Side-chain replacements in a minibinder against Spore-associated protein A

Target, Spore-associated protein A: MRKLFKRIAMSAAVTAMAAGGVAVMPSVAEAASYNGACGSGYSVIDSLPLAEGTVFLTYNSSNGYNCVVTVRSNPSSYLKSMDAGIRLSGGTWIEDGGFYTTYAGPVRLHAPHSCIDWRGTINGEVNYQYNSHCG

Starting binder, a 91-residue minibinder: QPLTPEERERIRRELEPAVAEALRRIGFSDAEIQRFFRYAQEGARFSKGLSPEERAEGRRLARRALRLAEGEPDSPAMRSLLEMARFLARQ

In silico complex, binder last:
Amino acid sequence: MRKLFKRIAMSAAVTAMAAGGVAVMPSVAEAASYNGACGSGYSVIDSLPLAEGTVFLTYNSSNGYNCVVTVRSNPSSYLKSMDAGIRLSGGTWIEDGGFYTTYAGPVRLHAPHSCIDWRGTINGEVNYQYNSHCG
Amino acid sequence: QPLTPEERERIRRELEPAVAEALRRIGFSDAEIQRFFRYAQEGARFSKGLSPEERAEGRRLARRALRLAEGEPDSPAMRSLLEMARFLARQ
């Protein structure tokens, strides 16, 4: 159910039409494609939109590790503030934050059967999910 | 093809010296440049370790950078300087 919302929100959010009979496209965050930075064996299991990119949650079923990357939709030759983070729910954040041209992360956490919190930031805008993917 | 974390860091490291030189060219001292980078780096993390006084100094350095950079030619270093300064000014 949460995955359906994320997919619809990234695509069009068509239910957010303005009043007055004019079809107004809602503001749509520019989606990024997953860039593979978590490495072989990791597959995308969830994502969170940002105005300037996408936060990806990946998982490797062979070793039980989760991995988060935050990817810019339009990478460039200049720096922008970015962060990627993951933790066991309620625990200490493992994070990679700074000024980057393309992506933040990867950050990894072994949690095959435990709830996690994960988040990403670009240019001061954060998106997150808590108490998720519990196994 | 994705960049490895090491390749991403190498690209960032190459650009940072150019940003430092741009800051020096517009009148920043080495100590101010070091604080500018530190405040930007720490400000970009979820776990922000800057004190209110350091955030206020970061905003002051940022606003000065924005004023002094007015009219400078566009470049990846200058655009990065401006992105960092705009970010710091909002902290």

The site comprised target strands bearing Lys80 to Asp83, Glu95 to Tyr100 and Arg119, flanked by loops bearing Tyr78, Leu79, Tyr103 and Asn123. The binder met it with helices 1, 2 and 4, its N-terminus and the loop after helix 2. All structures and binding outcomes were computed, and none was measured. Each candidate was built from and compared with the reference, the best design up to that point.

The first candidate combined L15N, Q41H and A44L. Binder Leu15 had rested on target Tyr78 and Leu79, Gln41 had hydrogen-bonded to the target's Gly97 backbone, and Ala44 had lain against target Gly98 and Phe99. Following these replacements, predicted binding was greatly reduced. Asn15 lost Tyr78 and His41 lost the hydrogen bond, while Leu44 additionally reached target Ser81 and Gly97. Crowding and lost contacts may both have contributed.

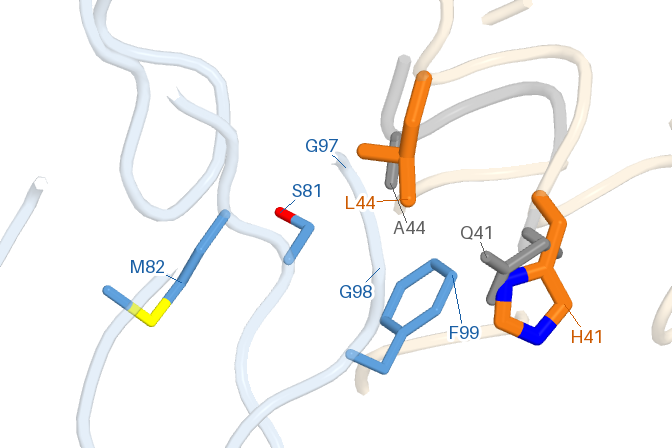
A44L and Q41H near target Ser81 and Gly97 to Phe99, with old side chains gray, new ones orange and target residues blue. Dashes in these pictures mark polar contacts in a single prediction; a bond that most other predictions lack is treated as absent in the text.

The next candidate carried L15S, F46W and S80D. Besides Leu15, these affected binder Phe46, which lay across target Asp83 to Gly85, Glu95 and Arg119, and Ser80, which hydrogen-bonded to the target's Leu79 backbone. This binder was predicted to stick less well than the reference. Asp80 kept its bond, but Ser15 only grazed Leu79, and Trp46 settled against target Trp93 and Arg119 without the backbone bond to Asp83. Either loss could have mattered.

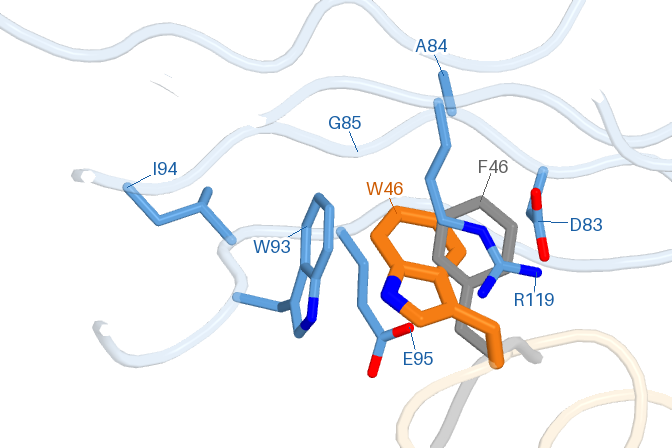
F46W near target Asp83, Trp93, Glu95 and Arg119.

F46L alone replaced the same ring, whose backbone bonded to target Asp83 and Glu95. Following this replacement, the binder was predicted to bind about as strongly as before. Leu46 kept the Glu95 bond and touched target Arg119, Thr121 and Val126, suggesting that an aromatic ring was dispensable. The starting design remained the reference.

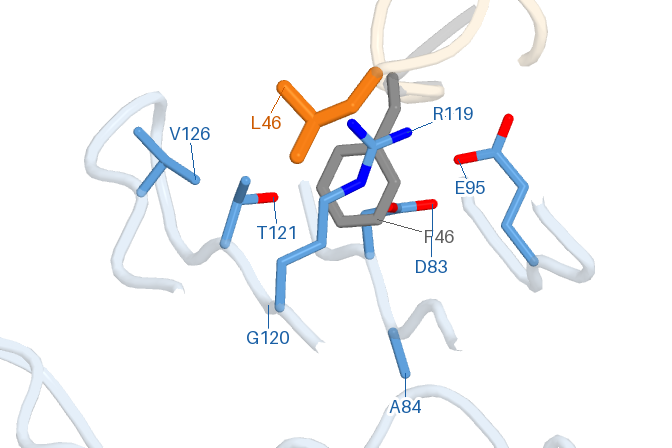
F46L near target Asp83, Glu95, Arg119, Thr121 and Val126.

P17A changed a helix 1 proline that had no steady contact with the target. Following P17A, predicted binding was enhanced, and this candidate became the reference. Ala17 made no steady contact either, so contacts did not explain the gain. Proline lacks the backbone hydrogen that a helix uses for bonding, and alanine may have steadied helix 1.

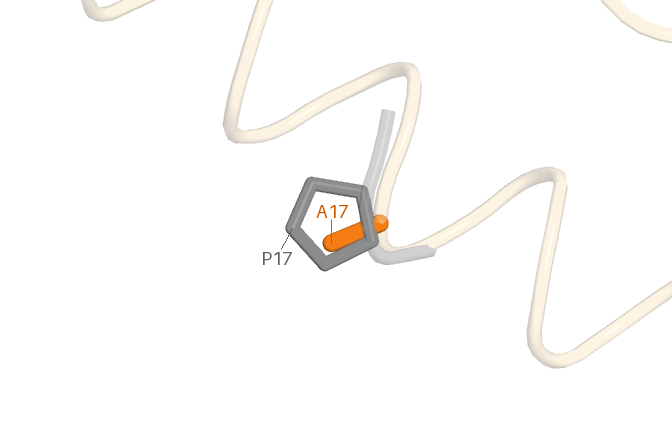
P17A, with no target residue close enough to be drawn.

F46L was then tested in this background, where binder Phe46 also touched target Trp93. The binder bearing it was predicted to stick about as well as the reference. Leu46 kept its backbone bonds to target Asp83 and Glu95 and again met Arg119, Thr121 and Val126, apparently offsetting the ring's lost contacts. It was not retained.

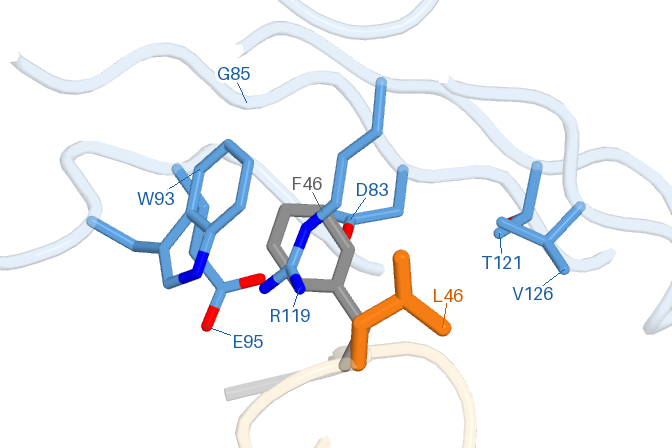
F46L near target Asp83, Trp93, Glu95, Arg119, Thr121 and Val126.

P5E, F46P and S80T came together. Binder Pro5 had only brushed target Tyr103, while Phe46 and Ser80 had held the bonds described above. Following these replacements, the binder was expected to bind about as strongly as before, and the reference stood. Glu5 gained a backbone bond to Tyr103 and touched target Pro106, and Thr80 behaved like serine. Pro46 lost its backbone bonds, and binder Arg45 lost a salt bridge to target Glu95. Gains and losses may have cancelled.

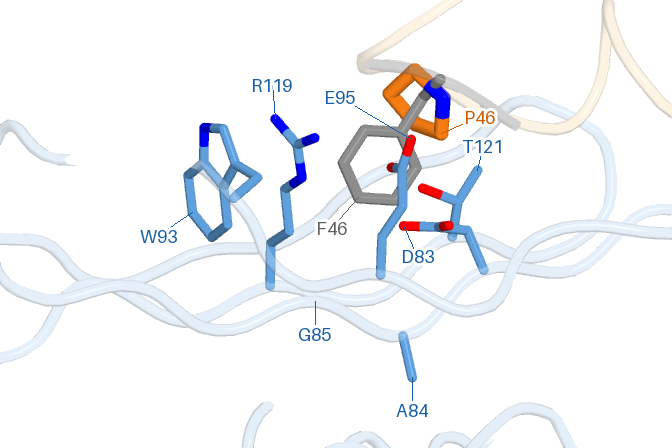
F46P near target Asp83, Glu95 and Arg119.

Another candidate combined E16L, R45M and F46L. Binder Glu16 had scarcely reached target Leu79, Arg45 had touched target Gly97 and paired with Glu95, and Phe46 had lain beside Asp83 and Arg119. Following these replacements, predicted binding was enhanced, and all three entered the reference. Leu16 packed against Leu79, Met45 kept only Gly97, and Leu46 retained its backbone bonds. Since F46L alone had been neutral, the gain probably came from the other two. The leucine pairing was a plausible source, but was not isolated.

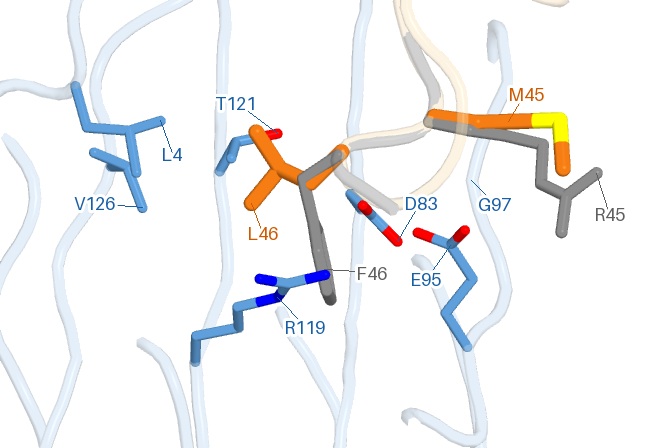
F46L and R45M near target Asp83, Glu95, Gly97, Arg119 and Thr121.

A40L, M45N and A65V altered binder Ala40, which faced target Phe99, Met45, which touched target Gly97, and Ala65, which had no steady contact. The binder bearing them was predicted to stick less well than the reference. Leu40 and Asn45 kept the same partners and Val65 gained none, but binder Leu46 lost its backbone bond to target Glu95. Extra bulk against Phe99 may have displaced the adjoining loop.

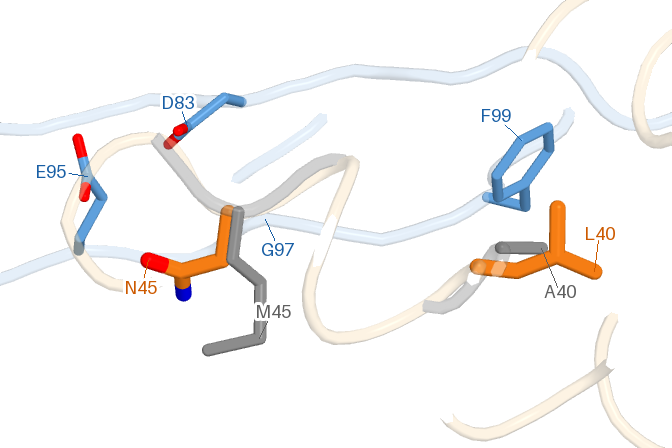
M45N and A40L near target Glu95, Gly97 and Phe99.

L3F, L16F and F87V followed. Binder Leu3 had bonded through its backbone to target Tyr103, Leu16 had met target Leu79, and Phe87 had covered target Ser81 and Phe99. With these replacements, the binder was predicted to bind more weakly. Phe3 touched target Thr102 but lost the bond, Phe16 extended to Phe99, and Val87 no longer reached Ser81. Binder Gln41, Leu46 and Arg90 also lost hydrogen bonds, suggesting that the redistributed bulk disturbed the fit.

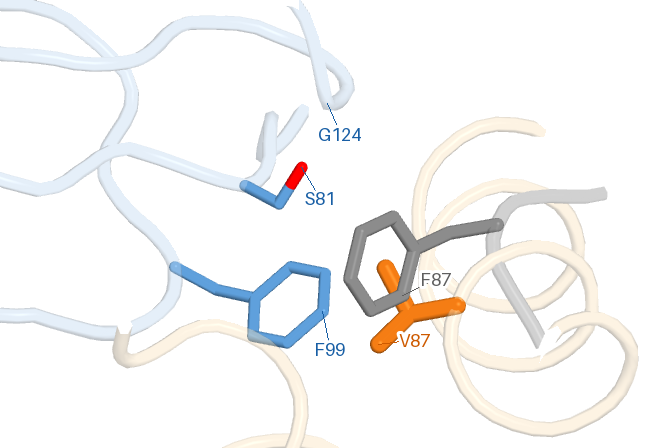
F87V near target Ser81, Phe99 and Gly124.

L15E, A40L and R79Q changed binder residues that rested on target Leu79, Phe99 and Tyr78, respectively. Following these replacements, predicted binding was greatly reduced. Each new residue kept its partner, but binder Leu16 parted from Leu79 and Leu3 lost its bond to target Tyr103. A carboxylate beside the hydrophobic Leu79 was a likely liability, although the other replacements could have shared the cost.

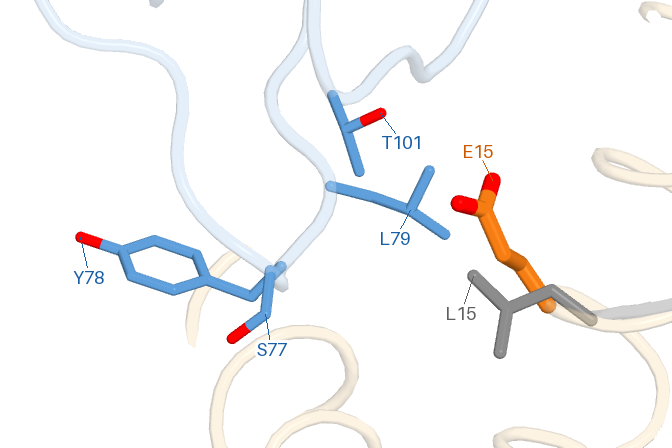
L15E near target Tyr78, Leu79 and Thr101.

E83R alone changed a helix 4 glutamate that, in the reference, lay against target Tyr78 and formed a salt bridge with target Lys80. The binder bearing E83R was predicted to stick less well than the reference. Arg83 touched both residues but placed a positive charge beside the lysine. Exchanging attraction for repulsion most likely explained the decline.

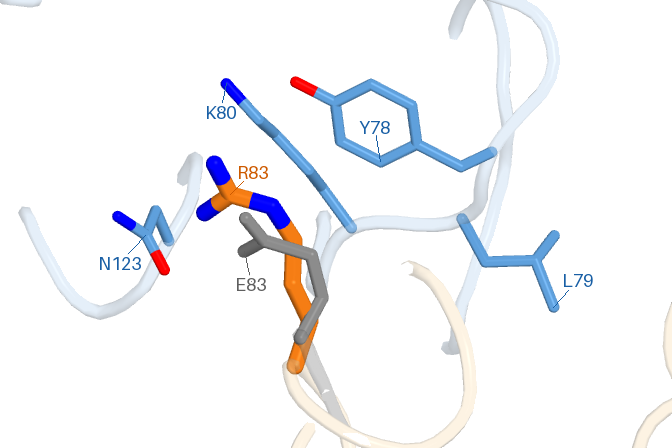
E83R near target Tyr78 and Lys80.

L15P, M45N and S47G were combined next. Binder Leu15 and Met45 had touched target Leu79 and Gly97, respectively, and Ser47 had hydrogen-bonded to target Glu95 and Arg119. Following these replacements, the binder was predicted to bind far more weakly. Pro15 and Asn45 kept those partners, but Gly47 made no steady contact. Binder Arg12 also took over the salt bridge to target Asp96 from Arg8. Proline probably distorted helix 1 while glycine released the loop.

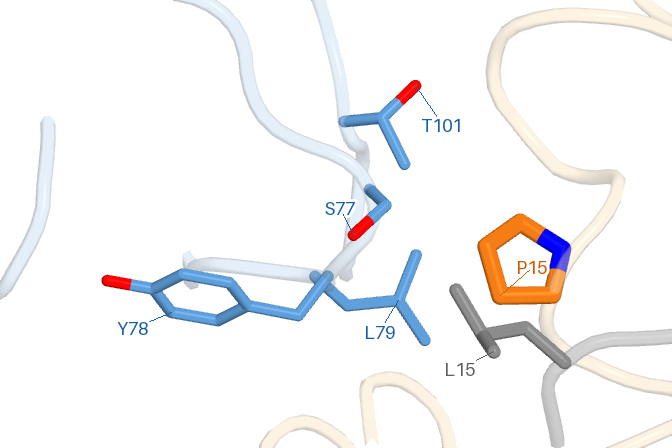
L15P near target Tyr78, Leu79 and Thr101.

A44L, R90Y and Q91E replaced binder Ala44, against target Gly98 and Phe99, Arg90, hydrogen-bonded to target Asn123, and Gln91, without steady contact. Following these replacements, predicted binding was greatly reduced. Neither Tyr90 nor Glu91 engaged the target. Leu44 again spread to target Ser81 and Gly97, and binder Leu46 again had no backbone bond to Asp83, as with Phe46 in the earlier A44L candidate. The larger side chain may have levered the loop away.

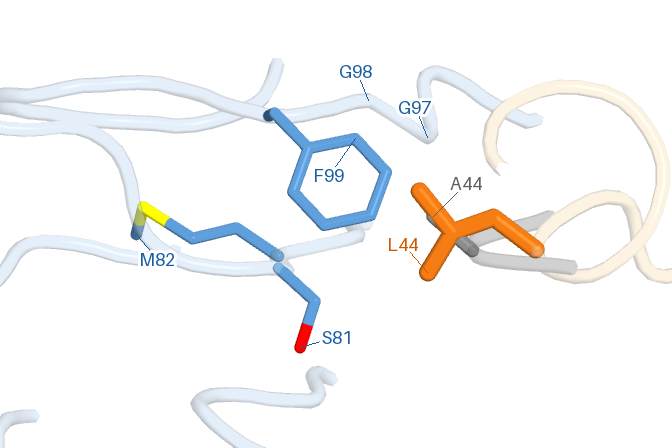
A44L near target Ser81 and Gly97 to Phe99.

L16D, A44V and P76M involved binder Leu16 on target Leu79, Ala44 on target Gly98 and Phe99, and Pro76 on target Ser77. The binder bearing them was predicted to stick less well than the reference. Asp16 hardly reached Leu79, whereas Val44 added target Ser81, Met82 and Gly97, and Met76 added Tyr78. The extra contacts apparently did not compensate for lost hydrophobic packing, or were themselves too tight.

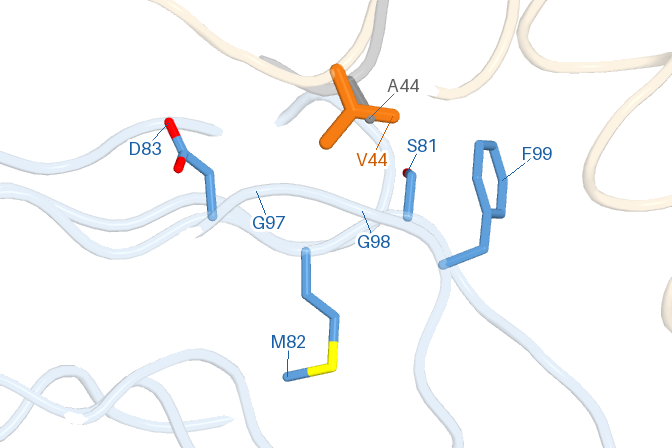
A44V near target Ser81, Met82 and Gly97 to Phe99.

A44V was also combined with L3F and M84A. Binder Leu3 had bonded to target Tyr103, and both Ala44 and Met84 had touched target Phe99. Following these replacements, the binder was predicted to bind more weakly. Phe3 kept the bond this time, Val44 broadened its contacts as before, and Ala84 still reached Phe99. The contacts offered no clear explanation, though crowding at 44 or thinner packing at 84 was possible.

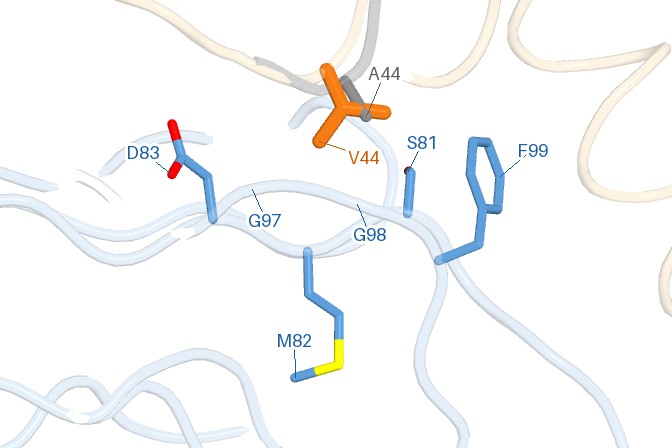
A44V beside target Ser81, Met82, Gly98 and Phe99.

R8G, I11V and E83R formed another candidate. Binder Arg8 had paired with target Asp96, lain against Tyr100 and Tyr103, and bonded to the Tyr103 and Gly105 backbones. Binder Ile11 had grazed target Thr101, and Glu83 had paired with target Lys80. Following these replacements, predicted binding was greatly reduced. The binder shifted position, and none of the new residues held a steady contact. Because E83R alone had cost less, losing the Arg8 network probably added much of the damage.

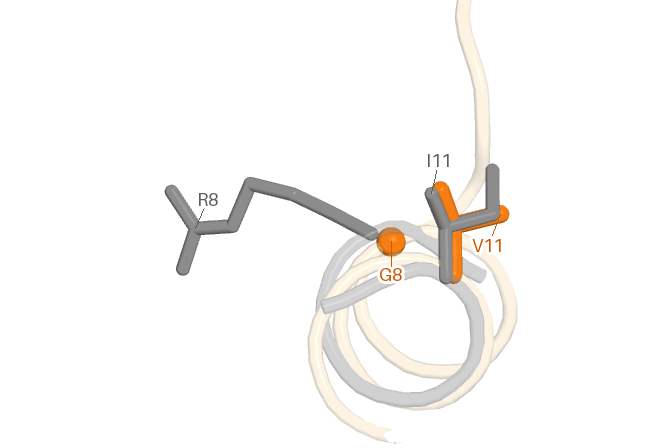
R8G and I11V, with the old binder laid onto the new pose and no target residue close enough to be drawn.

L3V, A40K and S47G altered binder residues that had engaged target Tyr103, Phe99, and Glu95 with Arg119, respectively. The binder bearing them was predicted to stick far less well than the reference. Val3 and Lys40 kept their partners, but Gly47 made no steady contact, and binder Leu46 lost its backbone bonds to target Asp83 and Glu95. The loop appeared to have loosened through loss of the serine, crowding by the lysine, or both.

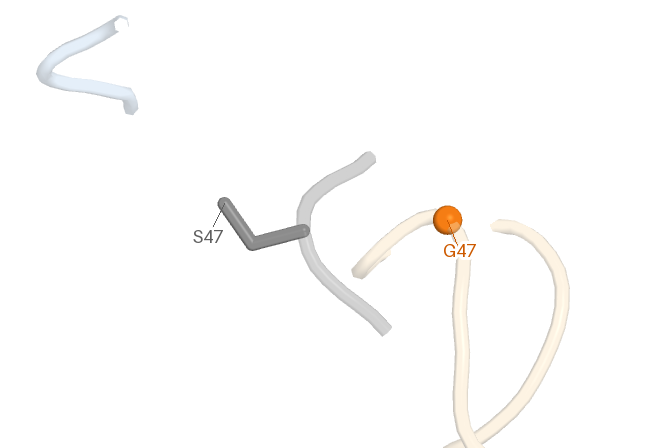
S47G, with the old binder laid onto the new pose and no target residue close enough to be drawn.

S47D, R55L and M84G changed binder Ser47, bonded to target Glu95 and Arg119, Arg55, without steady contact, and Met84, on target Phe99. Following these replacements, the binder was predicted to bind far more weakly. Asp47 paired with Arg119 and bonded to target Trp93, but sat near the like-charged Glu95. Leu55 stayed clear of the target and Gly84 barely met Phe99. Repulsion, lost packing and a glycine-weakened helix 4 were all plausible causes.

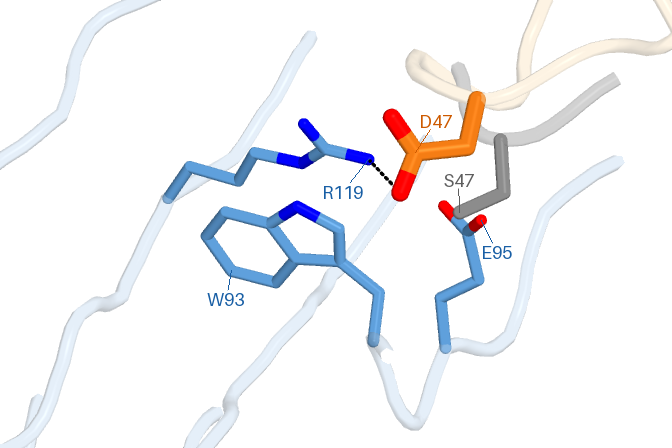
S47D near target Trp93, Glu95 and Arg119.

The best design overall carried E16L, P17A, R45M and F46L. It was predicted to bind far better than the starting design, with a confidently modelled interface.

Final binder: QPLTPEERERIRRELLAAVAEALRRIGFSDAEIQRFFRYAQEGAMLSKGLSPEERAEGRRLARRALRLAEGEPDSPAMRSLLEMARFLARQ

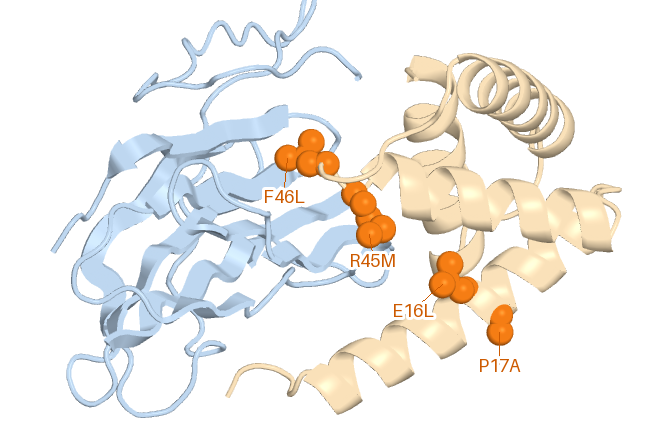
The final complex, with the target pale blue, the binder pale orange and side chains that differ from the start as orange spheres.

Only P17A, F46L and E83R were tested singly, so other preferences remained inferences from combinations. The predictions favored leucines at binder positions 15 and 16 against target Leu79, with alanine at 17 behind them. Around target Gly98 and Phe99, they favored small alanines at binder 40 and 44 and large hydrophobic residues, methionine and phenylalanine, at 84 and 87. The favored polar anchors were binder Arg8 at target Asp96 and Tyr103, Ser47 at Glu95 and Arg119, and Glu83 at Lys80, supported by Gln41 at Gly97 and Arg90 at Asn123. Binder position 46 accepted leucine or phenylalanine, and position 45 did not need its salt bridge. The predictions argued against polar residues at binder 15, proline in the middle of helix 1, added bulk at 40 or 44, glycine or aspartate at 47, loss of arginine at 8, and positive charge facing target Lys80.